# Antibody substitutions against small ribosomal subunit protein bS20

The target, bS20 from Desulfurobacteriaceae: MPNTKSAKKRLRQNIKRRERNRYYVRRMKTEAKKVLQAVEEKNLELAKEQLRTAMKWIERAAARGAIHKNEAARRQSRISKAVAQLEKELAGENQ

The starting antibody Fv, numbered sequentially along each chain: VH: QVQLQQSGPEDVKPGASVKISCKASGYDFTKTSGYMNWVKQSPGKGLEWLAHINNKGYTAYNPSLKSRATLTVDKSSSTVYLELRSLTSEDSSVYYCARNSEETRPLAMEYWGQGTTVTVSS VL: DIVMTQTPSSLPVSLGDQASISCRSSQSLRSLLFRYRLEWYLQKPGQSPKLLIYKASNRFSGVPDRFSGSGSGTDFTLKISRVEAEDLGIYYCFQSLKSPYTFGAGTKLELK

Predicted structure:
Amino acid sequence: MPNTKSAKKRLRQNIKRRERNRYYVRRMKTEAKKVLQAVEEKNLELAKEQLRTAMKWIERAAARGAIHKNEAARRQSRISKAVAQLEKELAGENQ
Amino acid sequence: QVQLQQSGPEDVKPGASVKISCKASGYDFTKTSGYMNWVKQSPGKGLEWLAHINNKGYTAYNPSLKSRATLTVDKSSSTVYLELRSLTSEDSSVYYCARNSEETRPLAMEYWGQGTTVTVSS
Amino acid sequence: DIVMTQTPSSLPVSLGDQASISCRSSQSLRSLLFRYRLEWYLQKPGQSPKLLIYKASNRFSGVPDRFSGSGSGTDFTLKISRVEAEDLGIYYCFQSLKSPYTFGAGTKLELK
Repeated sequence: MPNTKSAKKRLRQNIKRRERNRYYVRRMKTEAKKVLQAVEEKNLELAKEQLRTAMKWIERAAARGAIHKNEAARRQSRISKAVAQLEKELAGENQ
Repeated sequence: QVQLQQSGPEDVKPGASVKISCKASGYDFTKTSGYMNWVKQSPGKGLEWLAHINNKGYTAYNPSLKSRATLTVDKSSSTVYLELRSLTSEDSSVYYCARNSEETRPLAMEYWGQGTTVTVSS
Repeated sequence: DIVMTQTPSSLPVSLGDQASISCRSSQSLRSLLFRYRLEWYLQKPGQSPKLLIYKASNRFSGVPDRFSGSGSGTDFTLKISRVEAEDLGIYYCFQSLKSPYTFGAGTKLELK
């Protein structure tokens, strides 16, 4: 129970931190989804551009402590592999 | 409104080549990420996807074409061309071009041309 | 290649009937976004095909709500709740997941 000034301050800070973390997690998931959407559209240039943006938001979420660095690495690997596979596919189609 | 206008009918001999066109209007081909598709329909048979191309020149071809087909694009006229080489009677068909819209995302074909009949006869 | 098996090949109906068309794929049509890359097209006599359903269950703009698509994995269905004369023609399912993209053989919806 936050019955002191110090306890009440910590509670307010925890609520603010949870809201910030939720924002970063939602934003990184949104940007990562855009990568997969661009890959499914077979739009390599958009996928590469969006990959850079999504990587940045995953790093931000990890830097803020909203996700663990191992989760960040797994998420970055998934979207990186999807874009790399698309690039390989399109290179083979243009032979 | 997006419209696809195809070139007229072709009557050709076996072994010849044909180049059919699909002109797009109502959208900017150079800024659109979608794909122009070609679909074949033989008499008394269903539909067969043949190939597609996007504004960056990325293509994919159905192996059934046996490397006899080439897609090209002329960005200045918003026209995609399908060239079919070494034609046989089995190539006698109606050929459609078709492309996606933003709603349907890249591979669902919302817009269709009117079709181009190719007849290969001795 | 992904083989699309469409049944029946011909579906005789009376106007006002419910119609149901099946499409099965040789592989799952589930995409990276956990959506199904399955489309339905109608080709009326003398016309180009037109899109009815995309991503298995989404009605394309302007398509009447008597058309509905359902299914998952490898098993998909197009239903018409009350067939009208304008619905007659040949229906094709199409997989848009993996090149070469493939159509089913078609189902002719025709009057009894």

Every structure and outcome here is a model's prediction of the interface, with no laboratory measurement behind it.

## Heavy p.Asn54Phe and p.Gly57Phe, light p.Leu32Phe and p.Tyr101Val

Heavy Asn54 and light Tyr101 graze target Lys42, heavy Gly57 grazes Asn94, and light Leu32 rests on Val39 while its backbone hydrogen-bonds to Glu40. How do hydrophobic replacements fare?

Computed binding goes down sharply from the starting design, which remains the reference. No reliable pose emerges. The added rings may crowd the interface, but no single substitution can be blamed.

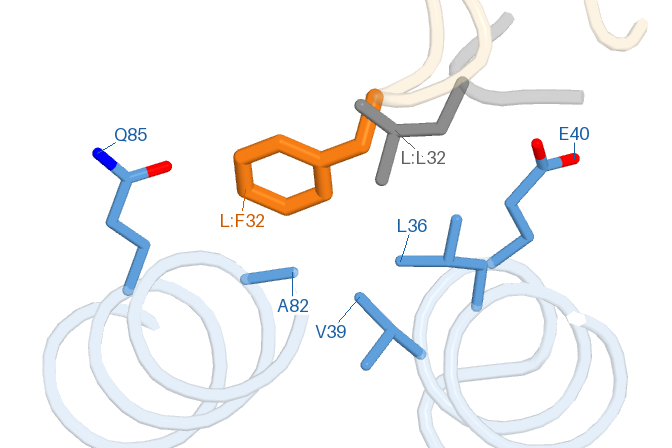
Light p.Leu32Phe near target Leu36, Val39 and Glu40, with the old side chain gray, the new one orange and target residues blue. Dashes in these pictures mark polar contacts in a single prediction; the description keeps to bonds found in a majority of the models.

## Light p.Ser31Leu

Light Ser31, in CDR-L1, hydrogen-bonds to target Glu40. What does leucine do here?

The mutant ranks far lower and cannot be placed with confidence. Leucine's side chain offers no hydrogen bond, so it probably deprives the carboxylate of a useful partner.

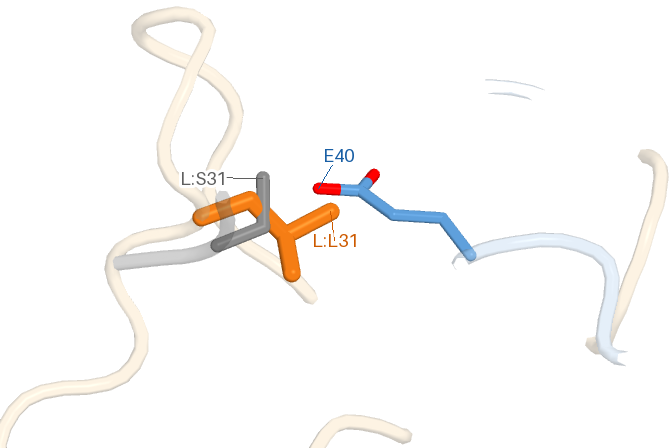
Light p.Ser31Leu, overlaid on the reference pose, beside target Glu40.

## Heavy p.Tyr58Gln

Heavy Tyr58, in CDR-H2, lies against target Leu90 and Asn94. What follows when glutamine replaces the ring?

Computed binding holds about level, and the reference stays. Heavy Gln58 still meets Leu90, but the pose shifts: heavy Tyr35 also reaches Leu90, while light Leu32 loses its bond to Glu40. Gains and losses seem to cancel.

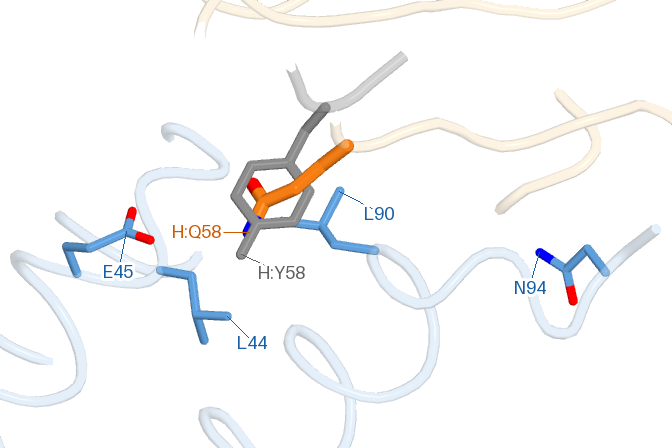
Heavy p.Tyr58Gln with target Leu44, Glu45, Leu90 and Asn94.

## Heavy p.Asn54Leu, p.Tyr58Val, p.Thr59Gly and p.Leu107Trp

Heavy Thr59 hydrogen-bonds to target Asn94 and the Glu93 backbone, next to heavy Tyr58 on Leu90. Heavy Asn54 and Leu107 only brush Lys42. How does the interface respond to changing them together?

It deteriorates badly in the model, leaving no dependable pose. Glycine removes a hydroxyl and loosens the loop, and tryptophan adds bulk near target Lys42. Either could contribute.

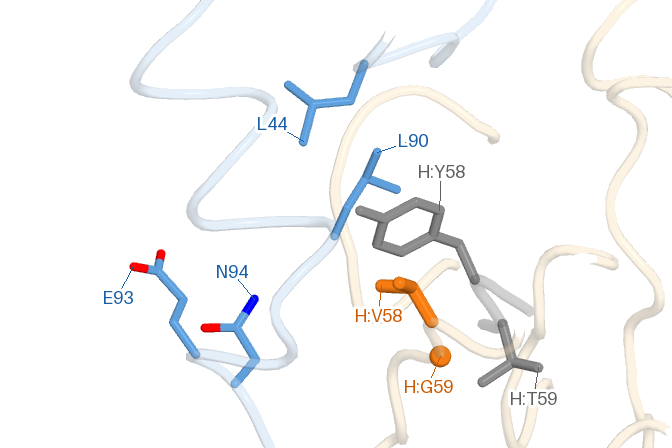
Heavy p.Thr59Gly and p.Tyr58Val near target Leu90, Glu93 and Asn94.

## Heavy p.Tyr35Phe, light p.Leu32Asn

Heavy Tyr35, in CDR-H1, leans on target Lys42 and hydrogen-bonds to its backbone, while light Leu32 touches Val39 and Glu40. What happens when one loses its hydroxyl and the other turns polar?

This mutant ranks lower, and its placement is uncertain. Asparagine may suit the hydrophobic neighbors poorly, though its effect cannot be separated from the missing hydroxyl.

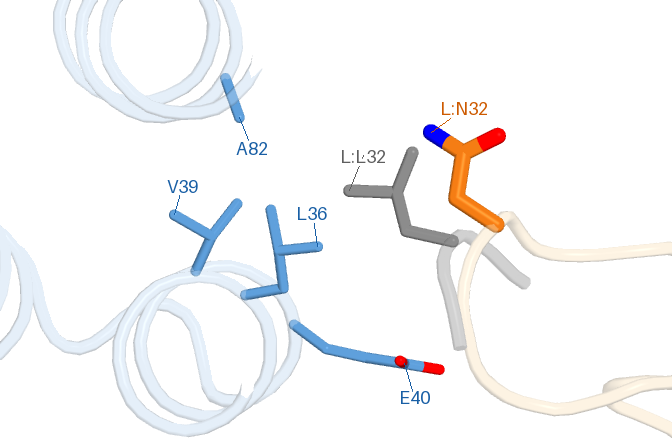
Light p.Leu32Asn among target Leu36, Val39, Glu40 and Ala82.

## Heavy p.Ser33Val, p.Tyr35Gly and p.Thr59Glu, light p.Leu33Gln

Heavy Ser33, Tyr35 and Thr59 meet target Asn43, Lys42 and Glu93, respectively. Light Leu33 covers Leu36, Gln37 and Glu40 on a target helix. What comes of replacing them all?

Computed binding goes down steeply, with no trustworthy pose. Likely contributors include the lost ring, weaker hydrophobic packing on the helix and a new negative charge near target Glu93.

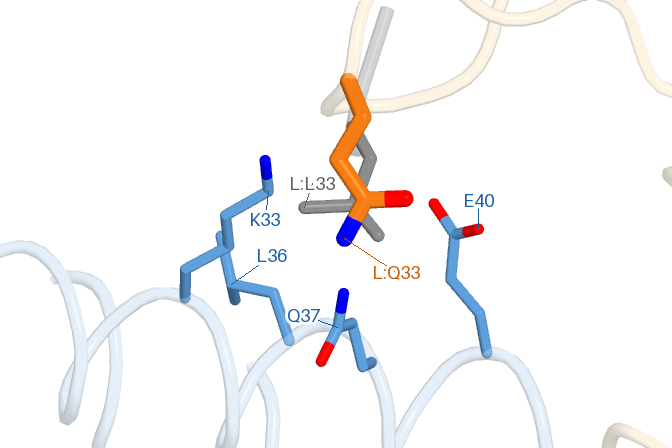
Light p.Leu33Gln, overlaid on the reference pose, with target Leu36, Gln37 and Glu40.

## Heavy p.Ser33Asp and p.Tyr58Pro

Heavy Ser33 touches target Asn43, and heavy Tyr58 touches Leu90 and Asn94. How do aspartate and proline compare?

The modelled interface deteriorates, and the pose is unresolved. Aspartate may be repelled by nearby target Glu41, or proline may distort CDR-H2.

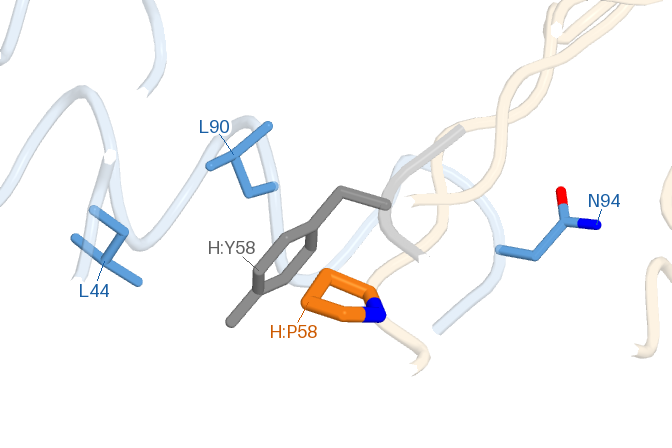
Heavy p.Tyr58Pro near target Leu44, Leu90 and Asn94.

## Heavy p.Ser33His

Heavy Ser33 sits against Asn43 in a target loop. What difference does histidine make?

Computed binding goes up, and this mutant becomes the reference. Heavy His33 keeps the Asn43 contact, packs against target Glu41 and hydrogen-bonds to its backbone. The ring apparently bridges a gap too wide for serine.

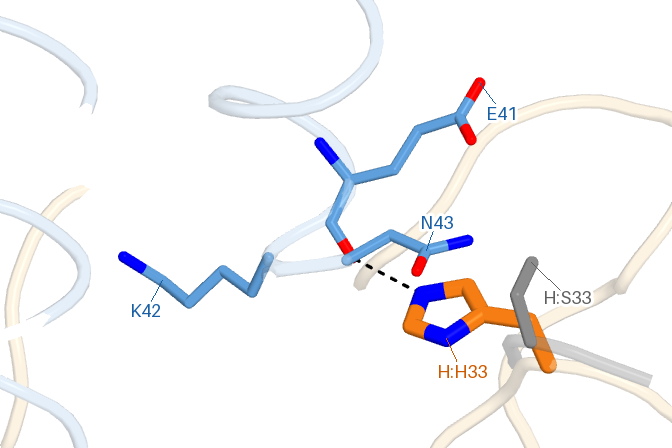
Heavy p.Ser33His beside target Glu41, Lys42 and Asn43.

## Heavy p.Tyr35Phe and p.Asn54Ser, light p.Ser31Tyr and p.Arg35Asn

Heavy Tyr35 bonds to target Lys42, which heavy Asn54 skims. Light Ser31 bonds to Glu40, and light Arg35 just reaches Gln37. Where does this combination rank?

It roughly ties with the reference, which is kept. Heavy Phe35 and light Tyr31 retain packing but lose their hydrogen bonds, while light Asn35 forms one with target Glu40. Asparagine may be taking over serine's job. The heavy Tyr35 hydroxyl appears dispensable in this setting.

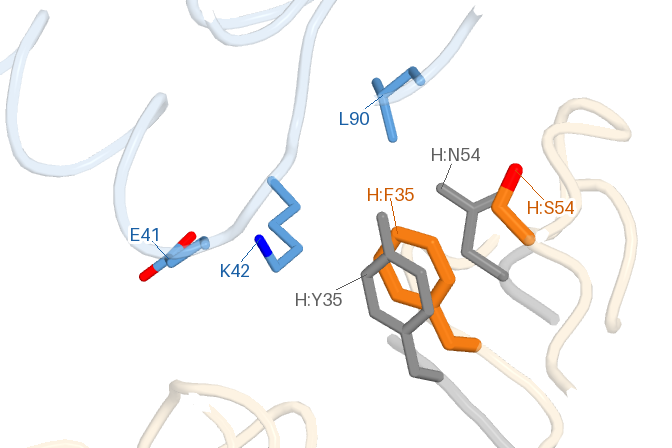
Heavy p.Tyr35Phe and p.Asn54Ser with target Glu41, Lys42 and Leu90.

## Heavy p.Tyr35Asp, light p.Leu32Ile

Heavy Tyr35 holds target Lys42, and the light Leu32 backbone now hydrogen-bonds to Arg78. What is the effect of an acid and a leucine isomer?

The mutant ranks much lower and finds no convincing pose. Although aspartate could attract lysine, it lacks the broad face that tyrosine and phenylalanine share. Isoleucine may also cost something.

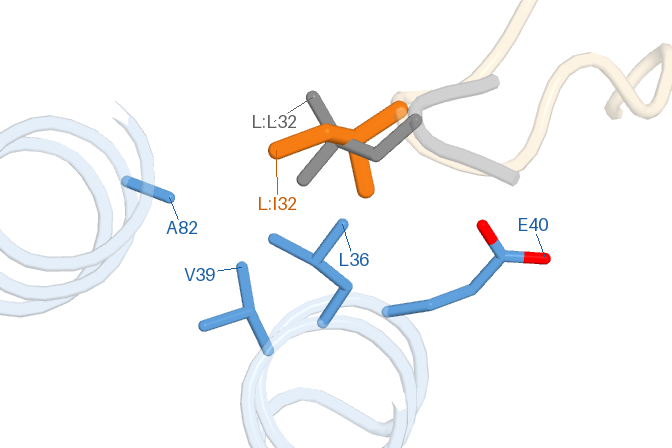
Light p.Leu32Ile near target Leu36, Val39, Glu40 and Ala82.

## Heavy p.Ala60Glu, light p.Arg35Asn

Heavy Ala60 rests against target Glu93, and light Arg35 makes only glancing contact with Gln37. What do longer and shorter side chains bring, respectively?

The modelled interface improves, and both substitutions enter the reference. Heavy Glu60 forms a salt bridge with target Lys42 and packs against Leu90, despite approaching negatively charged Glu89. Light Asn35 again bonds to Glu40. Elsewhere, light Tyr101 bonds to Lys42 and heavy Tyr58 meets Leu44. Either substitution could account for the gain.

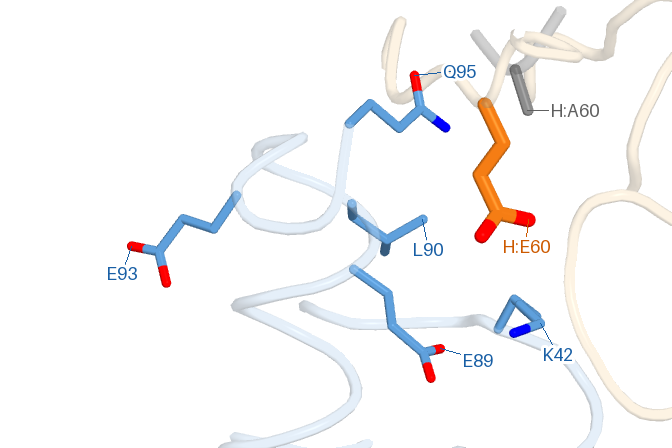
Heavy p.Ala60Glu among target Lys42, Glu89, Leu90 and Glu93.

## Heavy p.Glu102Pro and p.Arg105Lys, light p.Phe34Gly and p.Arg37Leu

Heavy Glu102 and Arg105, in CDR-H3, have no consistent target contact in the reference. Light Phe34 grazes target Arg78, and light Arg37 grazes Glu40. How does reworking these peripheral positions turn out?

Computed binding goes up, and the whole set is carried forward. Heavy Pro102 packs against target Glu41 and light Leu37 against Glu40, while heavy Lys105 and light Gly34 make no lasting contact. Heavy Tyr58 gains a hydrogen bond to Glu45, as the salt bridges from heavy Lys56 to Glu45 and heavy Glu60 to Lys42 disappear. Closer packing and removing an acid near Glu41 may outweigh those losses.

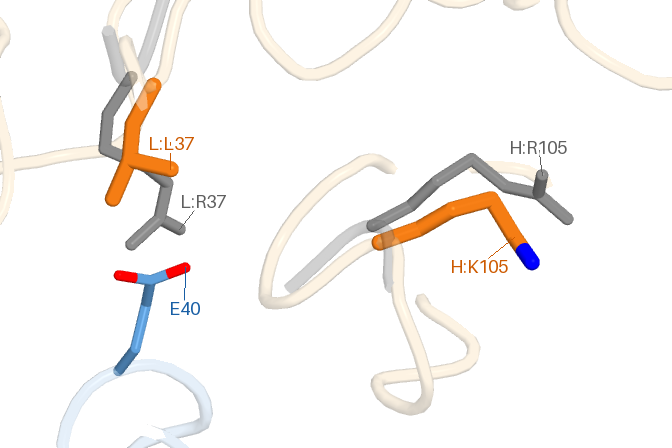
Light p.Arg37Leu and heavy p.Arg105Lys with target Glu40.

## Heavy p.His33Arg and p.Tyr61His, light p.Leu32Phe and p.Leu97Thr

Heavy His33 engages target Glu41 and Asn43, and light Leu32 engages Leu36 and Arg78. Heavy Tyr61 brushes Gln95, and light Leu97 brushes Lys42. How does this mutant compare?

It ranks lower, so the reference stands. Heavy Arg33 makes a salt bridge with target Glu41, light Phe32 extends to Ala82 and Gln85, and heavy His61 and light Thr97 add backbone hydrogen bonds. However, histidine's bond to the Glu41 backbone is gone, as are those from heavy Tyr58 to Glu45 and light Tyr101 to Lys42. These losses may matter more, but the contacts do not settle it.

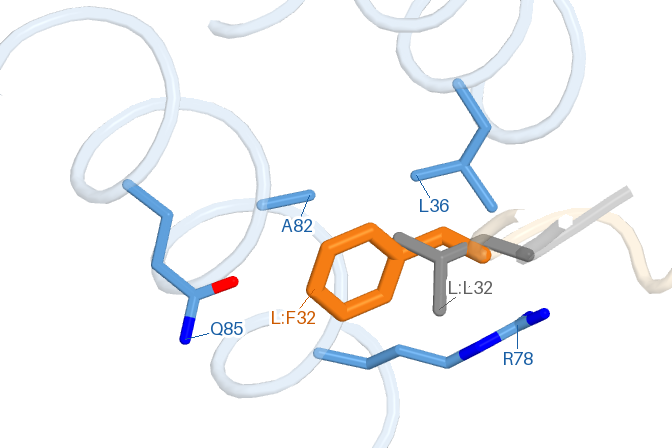
Light p.Leu32Phe with target Leu36, Arg78, Ala82 and Gln85.

## Heavy p.His33Asn, p.Gly57Ala, p.Pro102Leu and p.Leu107Tyr

Heavy His33 and Pro102 both meet target Glu41, heavy Leu107 packs against Lys42, and heavy Gly57 has no stable contact. What do their replacements do?

The modelled interface deteriorates severely. Heavy Asn33 retains only target Asn43, heavy Leu102 loses Glu41, heavy Tyr107 scarcely reaches Lys42, and heavy Ala57 adds no contact. A looser hold on Glu41 and Lys42 is the likely cause.

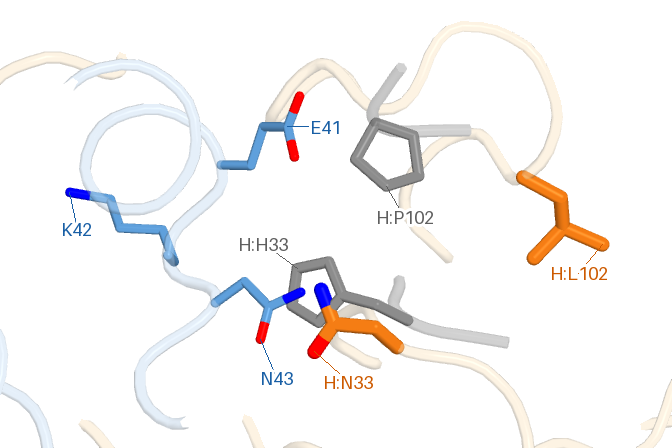
Heavy p.His33Asn and p.Pro102Leu near target Glu41, Lys42 and Asn43.

## Heavy p.Thr59Asn and p.Glu60Asn, light p.Leu32Ile and p.Leu37Lys

Heavy Thr59 now only skims target Leu90 and Gln95, while heavy Glu60 packs against Leu90 near Glu89. Light Leu32 meets Leu36 and Arg78, and light Leu37 meets Glu40. What happens with a mostly polar set?

Computed binding goes down, leaving the reference in place. Light Ile32 preserves leucine's contacts, but both asparagines touch the target only faintly, and light Lys37 hardly reaches Glu40 despite its opposite charge. CDR-H3 also loses some packing. Reduced close contact probably outweighs the better charge match.

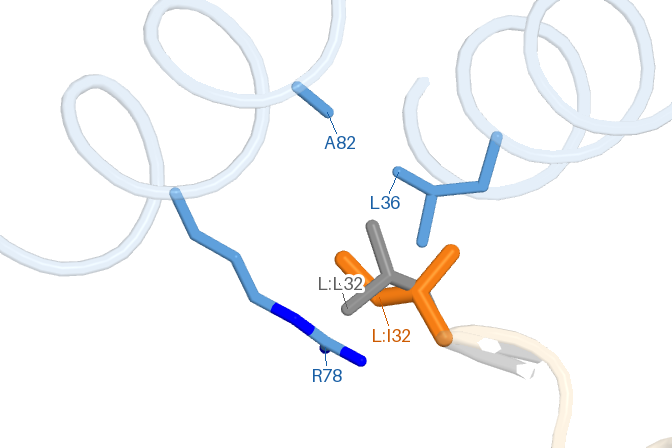
Light p.Leu32Ile beside target Leu36, Arg78 and Ala82.

## What the predictions favor

The best design carries heavy p.Ser33His, p.Ala60Glu, p.Glu102Pro and p.Arg105Lys with light p.Phe34Gly, p.Arg35Asn and p.Arg37Leu. It ranks far higher than the start, with moderate confidence in its modelled interface.

Its sequence: VH: QVQLQQSGPEDVKPGASVKISCKASGYDFTKTHGYMNWVKQSPGKGLEWLAHINNKGYTEYNPSLKSRATLTVDKSSSTVYLELRSLTSEDSSVYYCARNSPETKPLAMEYWGQGTTVTVSS VL: DIVMTQTPSSLPVSLGDQASISCRSSQSLRSLLGNYLLEWYLQKPGQSPKLLIYKASNRFSGVPDRFSGSGSGTDFTLKISRVEAEDLGIYYCFQSLKSPYTFGAGTKLELK

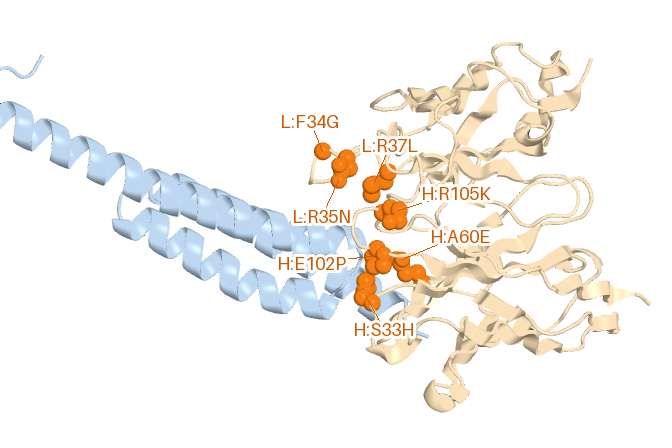
The final complex, with the target pale blue, the binder pale orange and side chains that differ from the start as orange spheres.

The predictions favor a close fit around target Glu40 through Asn43, where a helix runs into a loop. Glu40 is best served by small hydrogen-bond donors, light Ser31 and Asn35, with light Leu33 and Leu37 packing alongside. Light Leu32 and Leu33 supply hydrophobic cover for target Leu36.

At target Glu41, histidine at heavy 33 is the one gain traced to a single substitution, and heavy Pro102 and Pro106 add packing. Target Lys42 favors an aromatic ring at heavy 35, supported by heavy Leu107 and a hydrogen bond from light Tyr101. Heavy Tyr58 and Glu60 cover target Leu90, although glutamine is tolerated at heavy 58.

The predictions discourage leaving Glu40 without a side-chain donor, removing the ring at heavy 35, and trading close packing for charge matching alone. Most of these preferences come from combined substitutions, so they remain tentative.